# A nanobody against FliW, mutation by mutation

The starting design is a nanobody modelled against the flagellar assembly factor FliW from Paenibacillaceae.

Target: MMQIHSETYGVLEVKEEQIYSFEPGILGIPEIKQYALLPMQDTPFYVLHSLEDEVSFILLPSHQVVENYSFRIPEEIVDSLELSSPDDVGVMLIVNVQSSELFVNLMAPVLLAPNSHKGCQYIIKDQEFPIRHPLLIQKGGV

Starting nanobody: DVQLQESGGGLVQAGGSLRLSCAASGSVSSFLLMGWWRQAPGKEREFVARIYLNGQTDLADSVKGRFTISIDSAENTLALQMNRLKPEDTAVYYCFAFDKRQYWGQGTQVTVSS

Backbone model:
């Protein structure tokens, strides 16, 4: 058990299984390599928080936001995340807030591999999805 | 630090209506979500309704069609309209808000008599 001291969230208790190594890092901040994925109690949200910096993102599992969201994961990313099957990866979306609007970029999911404790942001290039998809949260994780 | 204060609870006969309000010390428009949870004696706290920053709402199955959640921007309050109340709706109702931290109100008692 370790602690993160966040100006935003206060003291966060982090278990080792919640820690993910990112290679490559998230777009715009590739130097940050380690994050904790923390569920926010009593909300559908997760926080992906840097272990050593004041950088964080609000995430939702893709199945709570969109139906029929599928894309091919290139072999390089399959190898990097050490994936054995499609069920080995969680697909998360970053929640963006602008002027009381909530949206997600469906061209840039965050991929998390719980078995290897690795993650990355995958920029989709061979399919077209909205980059400002309005957020519609589905009850129950469906 | 955000403070939440509930009001509007009370005693009502089955089939009646009540409107709960929750005043916030900060702007109600600044939270990613606000909502209502309830706890009956001897039971765990359970979800009732929530409203997100974008206006989307989510309600527990047991209250769908009877309860409505809304934001009143002019009064800076969260509201819960409760119609066709049943004895099983008897509980302490708590206002909840989330922006980056979770905030809870002190609760307001709703009692539905037959």
């Amino acid at each position: 058990m370790m602690q993160i001291h966040s100006e935003t969230y206060g003291v966060l208790e982090v278990k080792e299984e919640q820690i993910y190594s990112f290679e490559p890092g998230i777009l715009g901040i590739p130097e940050i390599k380690q994050y904790a994925l923390l569920p926010m109690q009593d909300t559908p949200f997760y926080v992906l928080h840097s272990l050593e910096d004041e950088v964080s993102f609000i995430l939702l599992p893709s199945h709570q936001v969109v139906e029929n969201y599928s894309f091919r994961i290139p072999e390089e990313i399959v190898d990097s995340l050490e994936l054995s099957s499609p069920d080995d990866v969680g697909v998360m979306l970053i929640v963006n807030v602008q002027s009381s609007e909530l949206f997600v970029n469906l061209m840039a999911p965050v991929l998390l591999a719980p078995n290897s404790h690795k993650g990355c942001q995958y920029i989709i290039k061979d399919q077209e999805f909205p980059i400002r998809h309005p957020l519609l949260i589905q009850k129950g994780g469906v | 630090d955000v403070q939440l204060q509930e009001s509007g609870g009370g005693l009502v006969q089955a089939g009646g209506s009540l409107r709960l309000s929750c005043a916030a010390s900060g702007s109600v428009s600044s939270f990613l979500l606000m909502g209502w949870w309830r706890q009956a004696p001897g039971k765990e706290r359970e979800f009732v309704a929530r409203i997100y920053l974008n206006g989307q709402t989510d309600l527990a199955d047991s209250v769908k069609g009877r309860f409505t959640i809304s934001i009143d921007s002019a009064e800076n309050t969260l509201a819960l309209q409760m119609n066709r109340l049943k004895p099983e709706d008897t509980a302490v109702y708590y206002c909840f808000a989330f922006d980056k931290r979770q905030y809870w109100g002190q609760g307001t008692q709703v009692t539905v008599s037959s």

Residues are numbered sequentially along each chain, not by an antibody scheme. The nanobody gathers all three CDRs and part of its framework around the target's M40–F45 loop. CDR2 also reaches target L102 and L135–I137, while CDR3 meets target T8 and Y9. Every structure and outcome here is computed, and none is measured in an experiment.

## Step 1: R50H/Y52F/D58K

Q: In CDR2, R50 grazes target D42–P44, Y52 rests against target P44, F45 and I137, and D58 just reaches target K139. What does R50H/Y52F/D58K do?

A: Predicted binding is far weaker, so the baseline stays. No reliable pose emerges, which leaves no contacts to show which mutation is responsible.

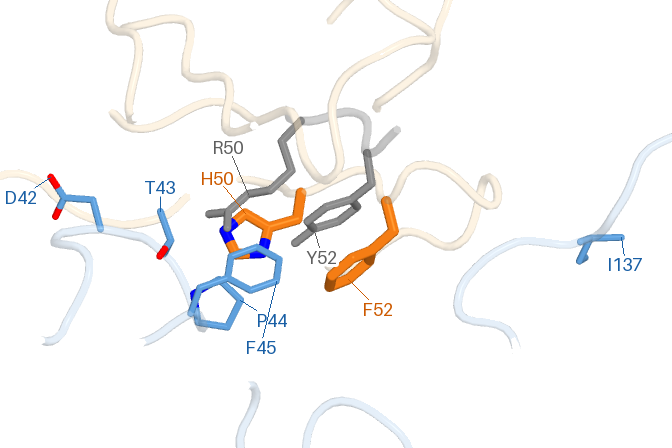
Y52F and R50H near target D42–F45 and I137, with old side chains gray, new ones orange and target residues blue. These views use one predicted model apiece and draw its polar contacts as dashes; the discussion ignores those that don't recur across predictions.

## Step 2: R50H/K100H

Q: Binder R50 skims target D42–P44, and K100 in CDR3 lies against target T8 and Y9. How does R50H/K100H fare?

A: It is predicted to bind much worse and cannot be placed with confidence. Trading two positive side chains for mostly neutral histidines may reduce attraction to the target's acidic D42.

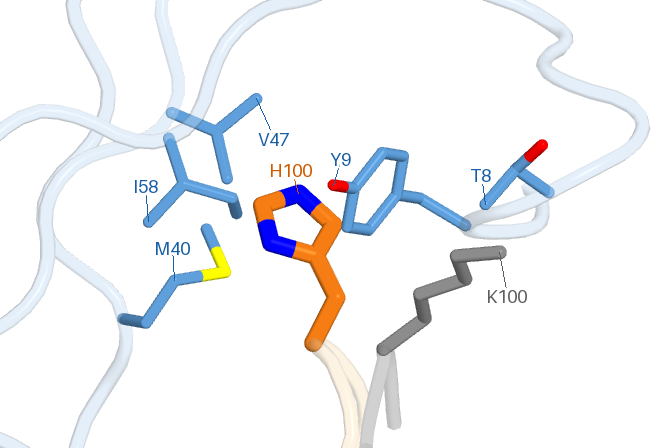
K100H laid onto the baseline pose, beside target T8 and Y9.

## Step 3: R50K/Y52H/F96L

Q: Binder R50 brushes target D42–P44, binder Y52 meets target P44, F45 and I137, and F96 in CDR3 covers target D42 and T43. What follows from R50K/Y52H/F96L?

A: Predicted affinity is far lower, with no dependable pose. Shrinking two aromatic side chains could loosen the fit around the target loop, though no mutation is tested alone.

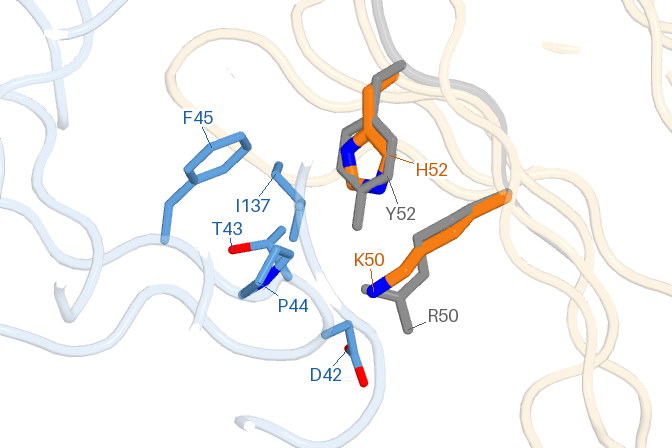
Y52H and R50K overlaid on the baseline pose, near target D42–F45 and I137.

## Step 4: R50Y/Y52W/R101A

Q: Binder R50 and Y52 flank target P44, while R101 in CDR3 contacts target Y9 and hydrogen-bonds to the target's T8 backbone. What about R50Y/Y52W/R101A?

A: This is expected to be a much weaker binder. Its placement is uncertain, so crowding by the larger rings and loss of the arginine's hydrogen bond are only possibilities.

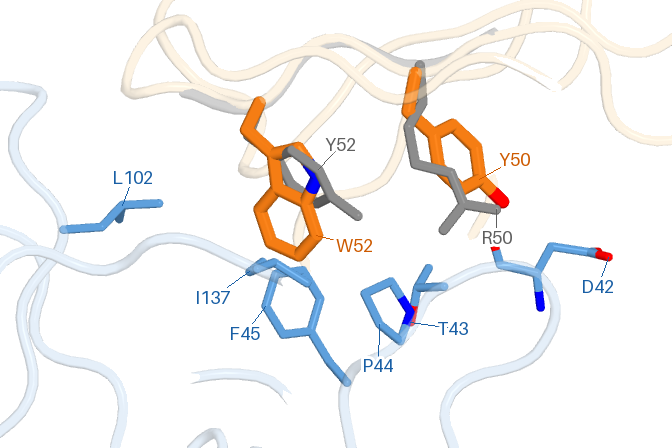
Y52W and R50Y on the baseline pose, with target D42–F45, L102 and I137.

## Step 5: R50H/K100H/Q102R

Q: Binder R50 lightly touches target D42–P44, binder K100 meets target T8 and Y9, and Q102 in CDR3 hydrogen-bonds to the target's Q41 backbone. What does R50H/K100H/Q102R bring?

A: It is predicted to bind better and becomes the baseline. Binder H50 makes little contact and H100 keeps the lysine's partners. Binder R102 lies along target Q41 and D42, forming a hydrogen bond with the first and a salt bridge with the second. A like-charge approach between binder K64 and target K139 also disappears. Only Q102R separates this variant from step 2, so it makes the difference between them, probably by pairing its positive charge with the aspartate.

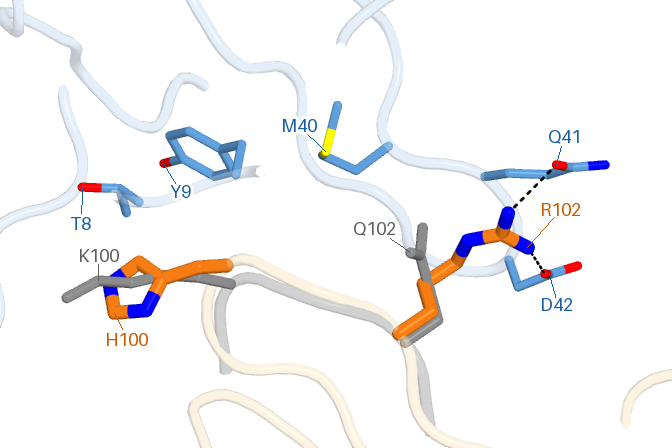
Q102R and K100H with target T8, Y9, Q41 and D42.

## Step 6: L33M/R102L

Q: L33 in CDR1 sits against target T43 and F45, and binder R102 holds target Q41 and D42. How does L33M/R102L compare?

A: Predicted binding is much weaker, and no trustworthy pose is found. Leucine cannot form the salt bridge, a likely cost, though the methionine may contribute.

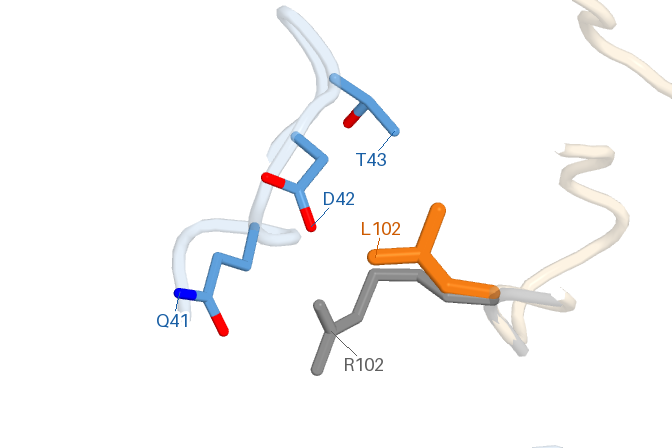
R102L placed on the baseline pose, beside target Q41–T43.

## Step 7: L33F/F96E/R102D

Q: Binder L33 contacts target T43 and F45, while binder F96 and R102 both engage target D42. What happens with L33F/F96E/R102D?

A: The variant is predicted to bind far worse and has no settled pose. Two new carboxylates would plausibly repel target D42, although the bulkier phenylalanine could matter too.

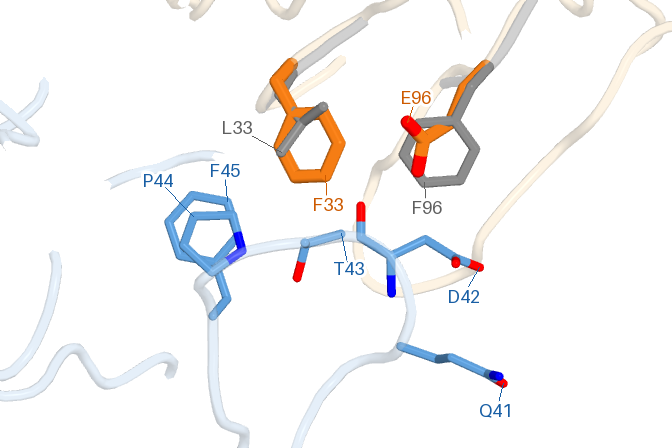
L33F and F96E superimposed on the baseline pose, along target Q41–F45.

## Step 8: D58G/H100L/R101T

Q: Binder D58 grazes target G140, binder H100 leans on target T8 and Y9, and binder R101 bonds to the target's T8 backbone. Where does D58G/H100L/R101T lead?

A: Predicted affinity is much lower. The CDR3 mutations may weaken the hold on target T8 and Y9, but there is no reliable structure to confirm it.

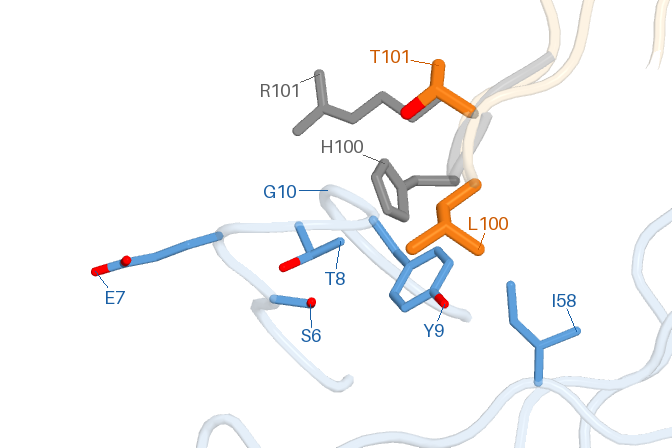
H100L and R101T on the baseline pose, next to target S6–G10.

## Step 9: H50V/N54I/Q56Y

Q: In CDR2, H50 skims target D42 and P44, while N54 and Q56 hydrogen-bond to the target backbone at L135 and I137, respectively. What is the effect of H50V/N54I/Q56Y?

A: A far weaker binder is expected, and its position is unresolved. Isoleucine has no side-chain hydrogen-bonding group and tyrosine is shaped unlike glutamine, so both backbone bonds may be lost.

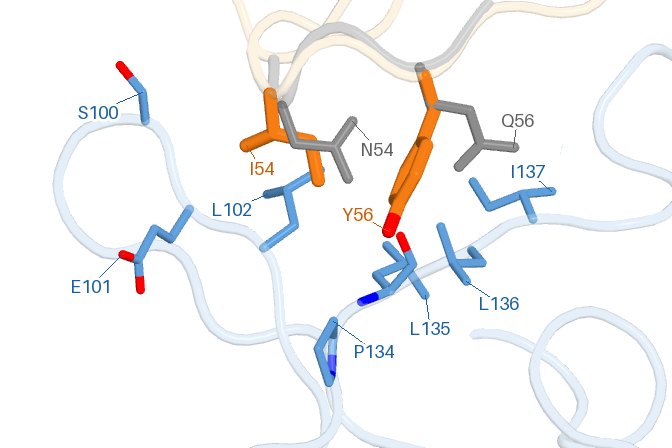
N54I and Q56Y laid onto the baseline pose, near target L102 and L135–I137.

## Step 10: Y52F/D58K

Q: Binder Y52 nestles against target P44, F45 and I137, and binder D58 just reaches target G140. How does Y52F/D58K turn out?

A: Predicted affinity is higher, and both mutations join the baseline. Binder F52 keeps the same partners, suggesting that the hydroxyl is dispensable. Binder K58 hydrogen-bonds to the backbone of target G140 and G141, and binder H50 now meets target V142. The longer lysine may help secure the target's tail, though the two mutations are not separated. Both also appear in step 1, so their value seems to depend on the CDR3 mutations gained since.

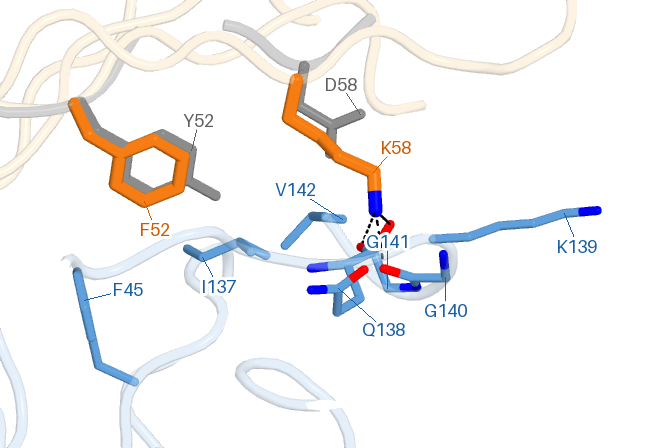
Y52F and D58K with target F45 and I137–V142.

## Step 11: F52L/R101Q/R102N

Q: Binder F52 touches target P44, F45 and I137, binder R101 now rests on target Y9, and binder R102 pairs with target D42. What comes of F52L/R101Q/R102N?

A: It is predicted to bind much worse, without a credible pose. Losing an aromatic ring and two positive charges, including the salt bridge partner, offers several possible causes.

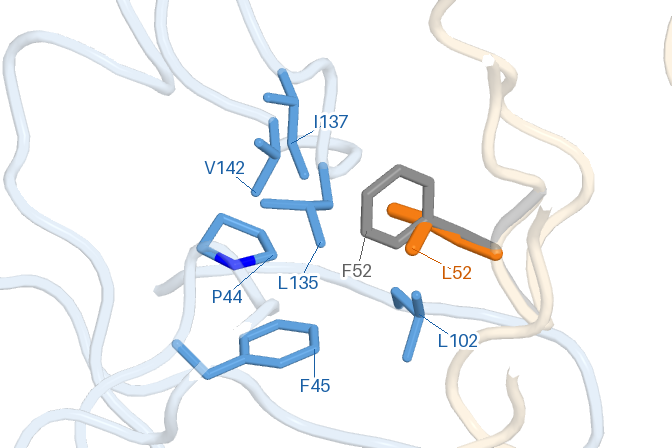
F52L overlaid on the baseline pose, among target P44, F45 and I137.

## Step 12: Q56Y/R101Y

Q: Binder Q56 lies along target L136 and I137, bonding to the latter's backbone, and binder R101 contacts target Y9. What does Q56Y/R101Y do?

A: Predicted binding is far weaker and the placement is unreliable. As in step 9, tyrosine may be a poor substitute for the glutamine's amide, but neither step isolates Q56Y.

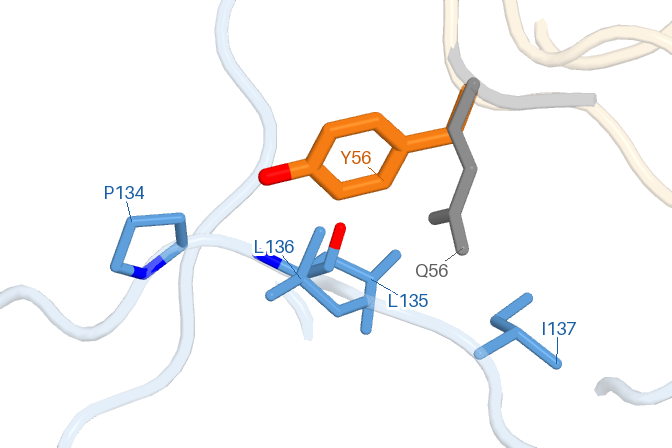
Q56Y on the baseline pose, beside target P134–I137.

## Step 13: L32I/L33F

Q: In CDR1, L32 makes glancing contact with target F45, I58, V97 and L102, while L33 sits against target T43 and F45. How does L32I/L33F fare?

A: Predicted affinity is far lower. The nanobody adopts a different pose, with its I32 against target V95–V97 and L102, and its F33 against target T8, Y9 and I58. The ring may not fit the space that leucine fills, consistent with step 7, though the isoleucine could also play a part.

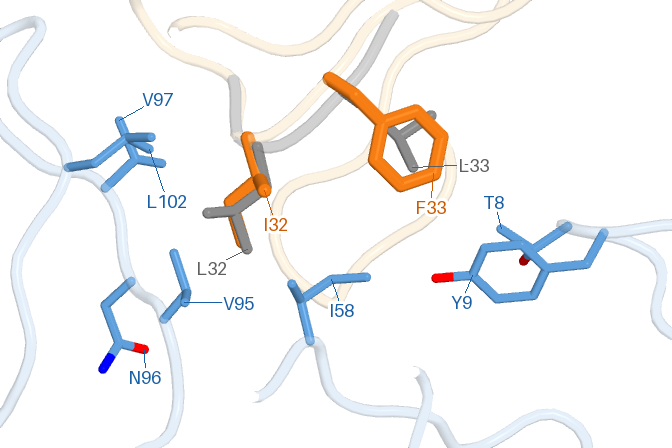
L32I and L33F with the old binder laid onto the new pose, near target T8, Y9, I58 and V95–V97.

## Step 14: L33R/N54M/F98Y

Q: Binder L33 and CDR3's F98 share target T43 and F45, and binder N54 touches target L102 and bonds to the target's L135 backbone. What about L33R/N54M/F98Y?

A: This is expected to be a much weaker binder, with no clear pose. Added charge and polarity beside target F45 may be costly, as may losing the asparagine's hydrogen bond.

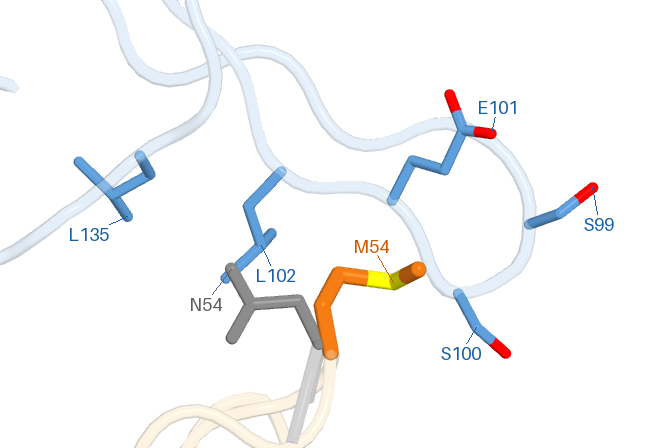
N54M placed on the baseline pose, near target S99–L102 and L135.

## Step 15: H50R/Q56S

Q: Binder H50 contacts target V142, and binder Q56 lines target L136 and bonds to the target's I137 backbone. What results from H50R/Q56S?

A: The variant is predicted to bind far worse and cannot be positioned reliably. Serine may be too short to reach the backbone. Arginine is accommodated in the starting design, but might now crowd the target's tail.

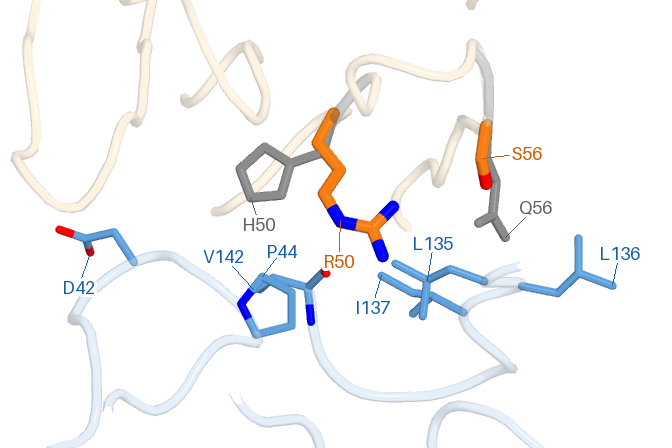
Q56S and H50R on the baseline pose, with target D42, P44, I137 and V142.

## The final design

The best design is the baseline from step 10, carrying R50H/Y52F/D58K/K100H/Q102R. It is predicted to bind far better than the start, and its interface is modelled with confidence.

Final nanobody: DVQLQESGGGLVQAGGSLRLSCAASGSVSSFLLMGWWRQAPGKEREFVAHIFLNGQTKLADSVKGRFTISIDSAENTLALQMNRLKPEDTAVYYCFAFDHRRYWGQGTQVTVSS

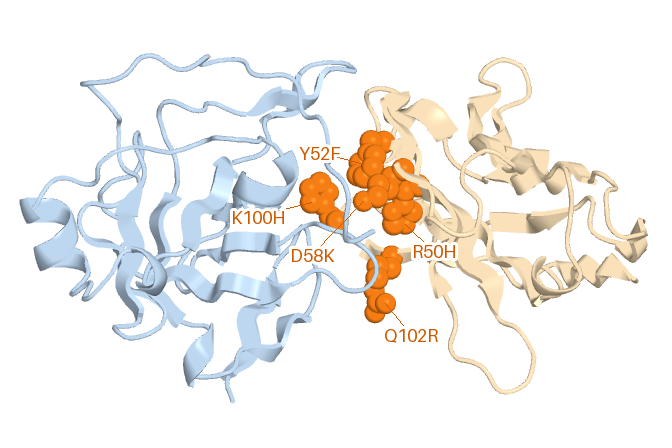
The whole final complex, with the target pale blue, the binder pale orange and side chains that differ from the start as orange spheres.

## What FliW wants from a binder

The predictions favor nonpolar and aromatic side chains around the target's M40–F45 loop, supplied by binder L33, W37, F52, F96, F98 and W104. The best-supported single choice is arginine at binder position 102, opposite target D42.

Along the target's tail, they favor side chains that can hydrogen-bond to backbone: binder N54, Q56 and K58. Binder W37, F47 and H50 surround the target's terminal V142. Elsewhere, binder L53 covers target L102, and binder H100 and R101 rest against target Y9.

The predictions disfavor variants that put acids near target D42, remove binder R102, replace the amides at binder positions 54 and 56, or put a larger or charged residue at binder position 33. Each of these comes alongside other mutations, so the individual costs remain inferences.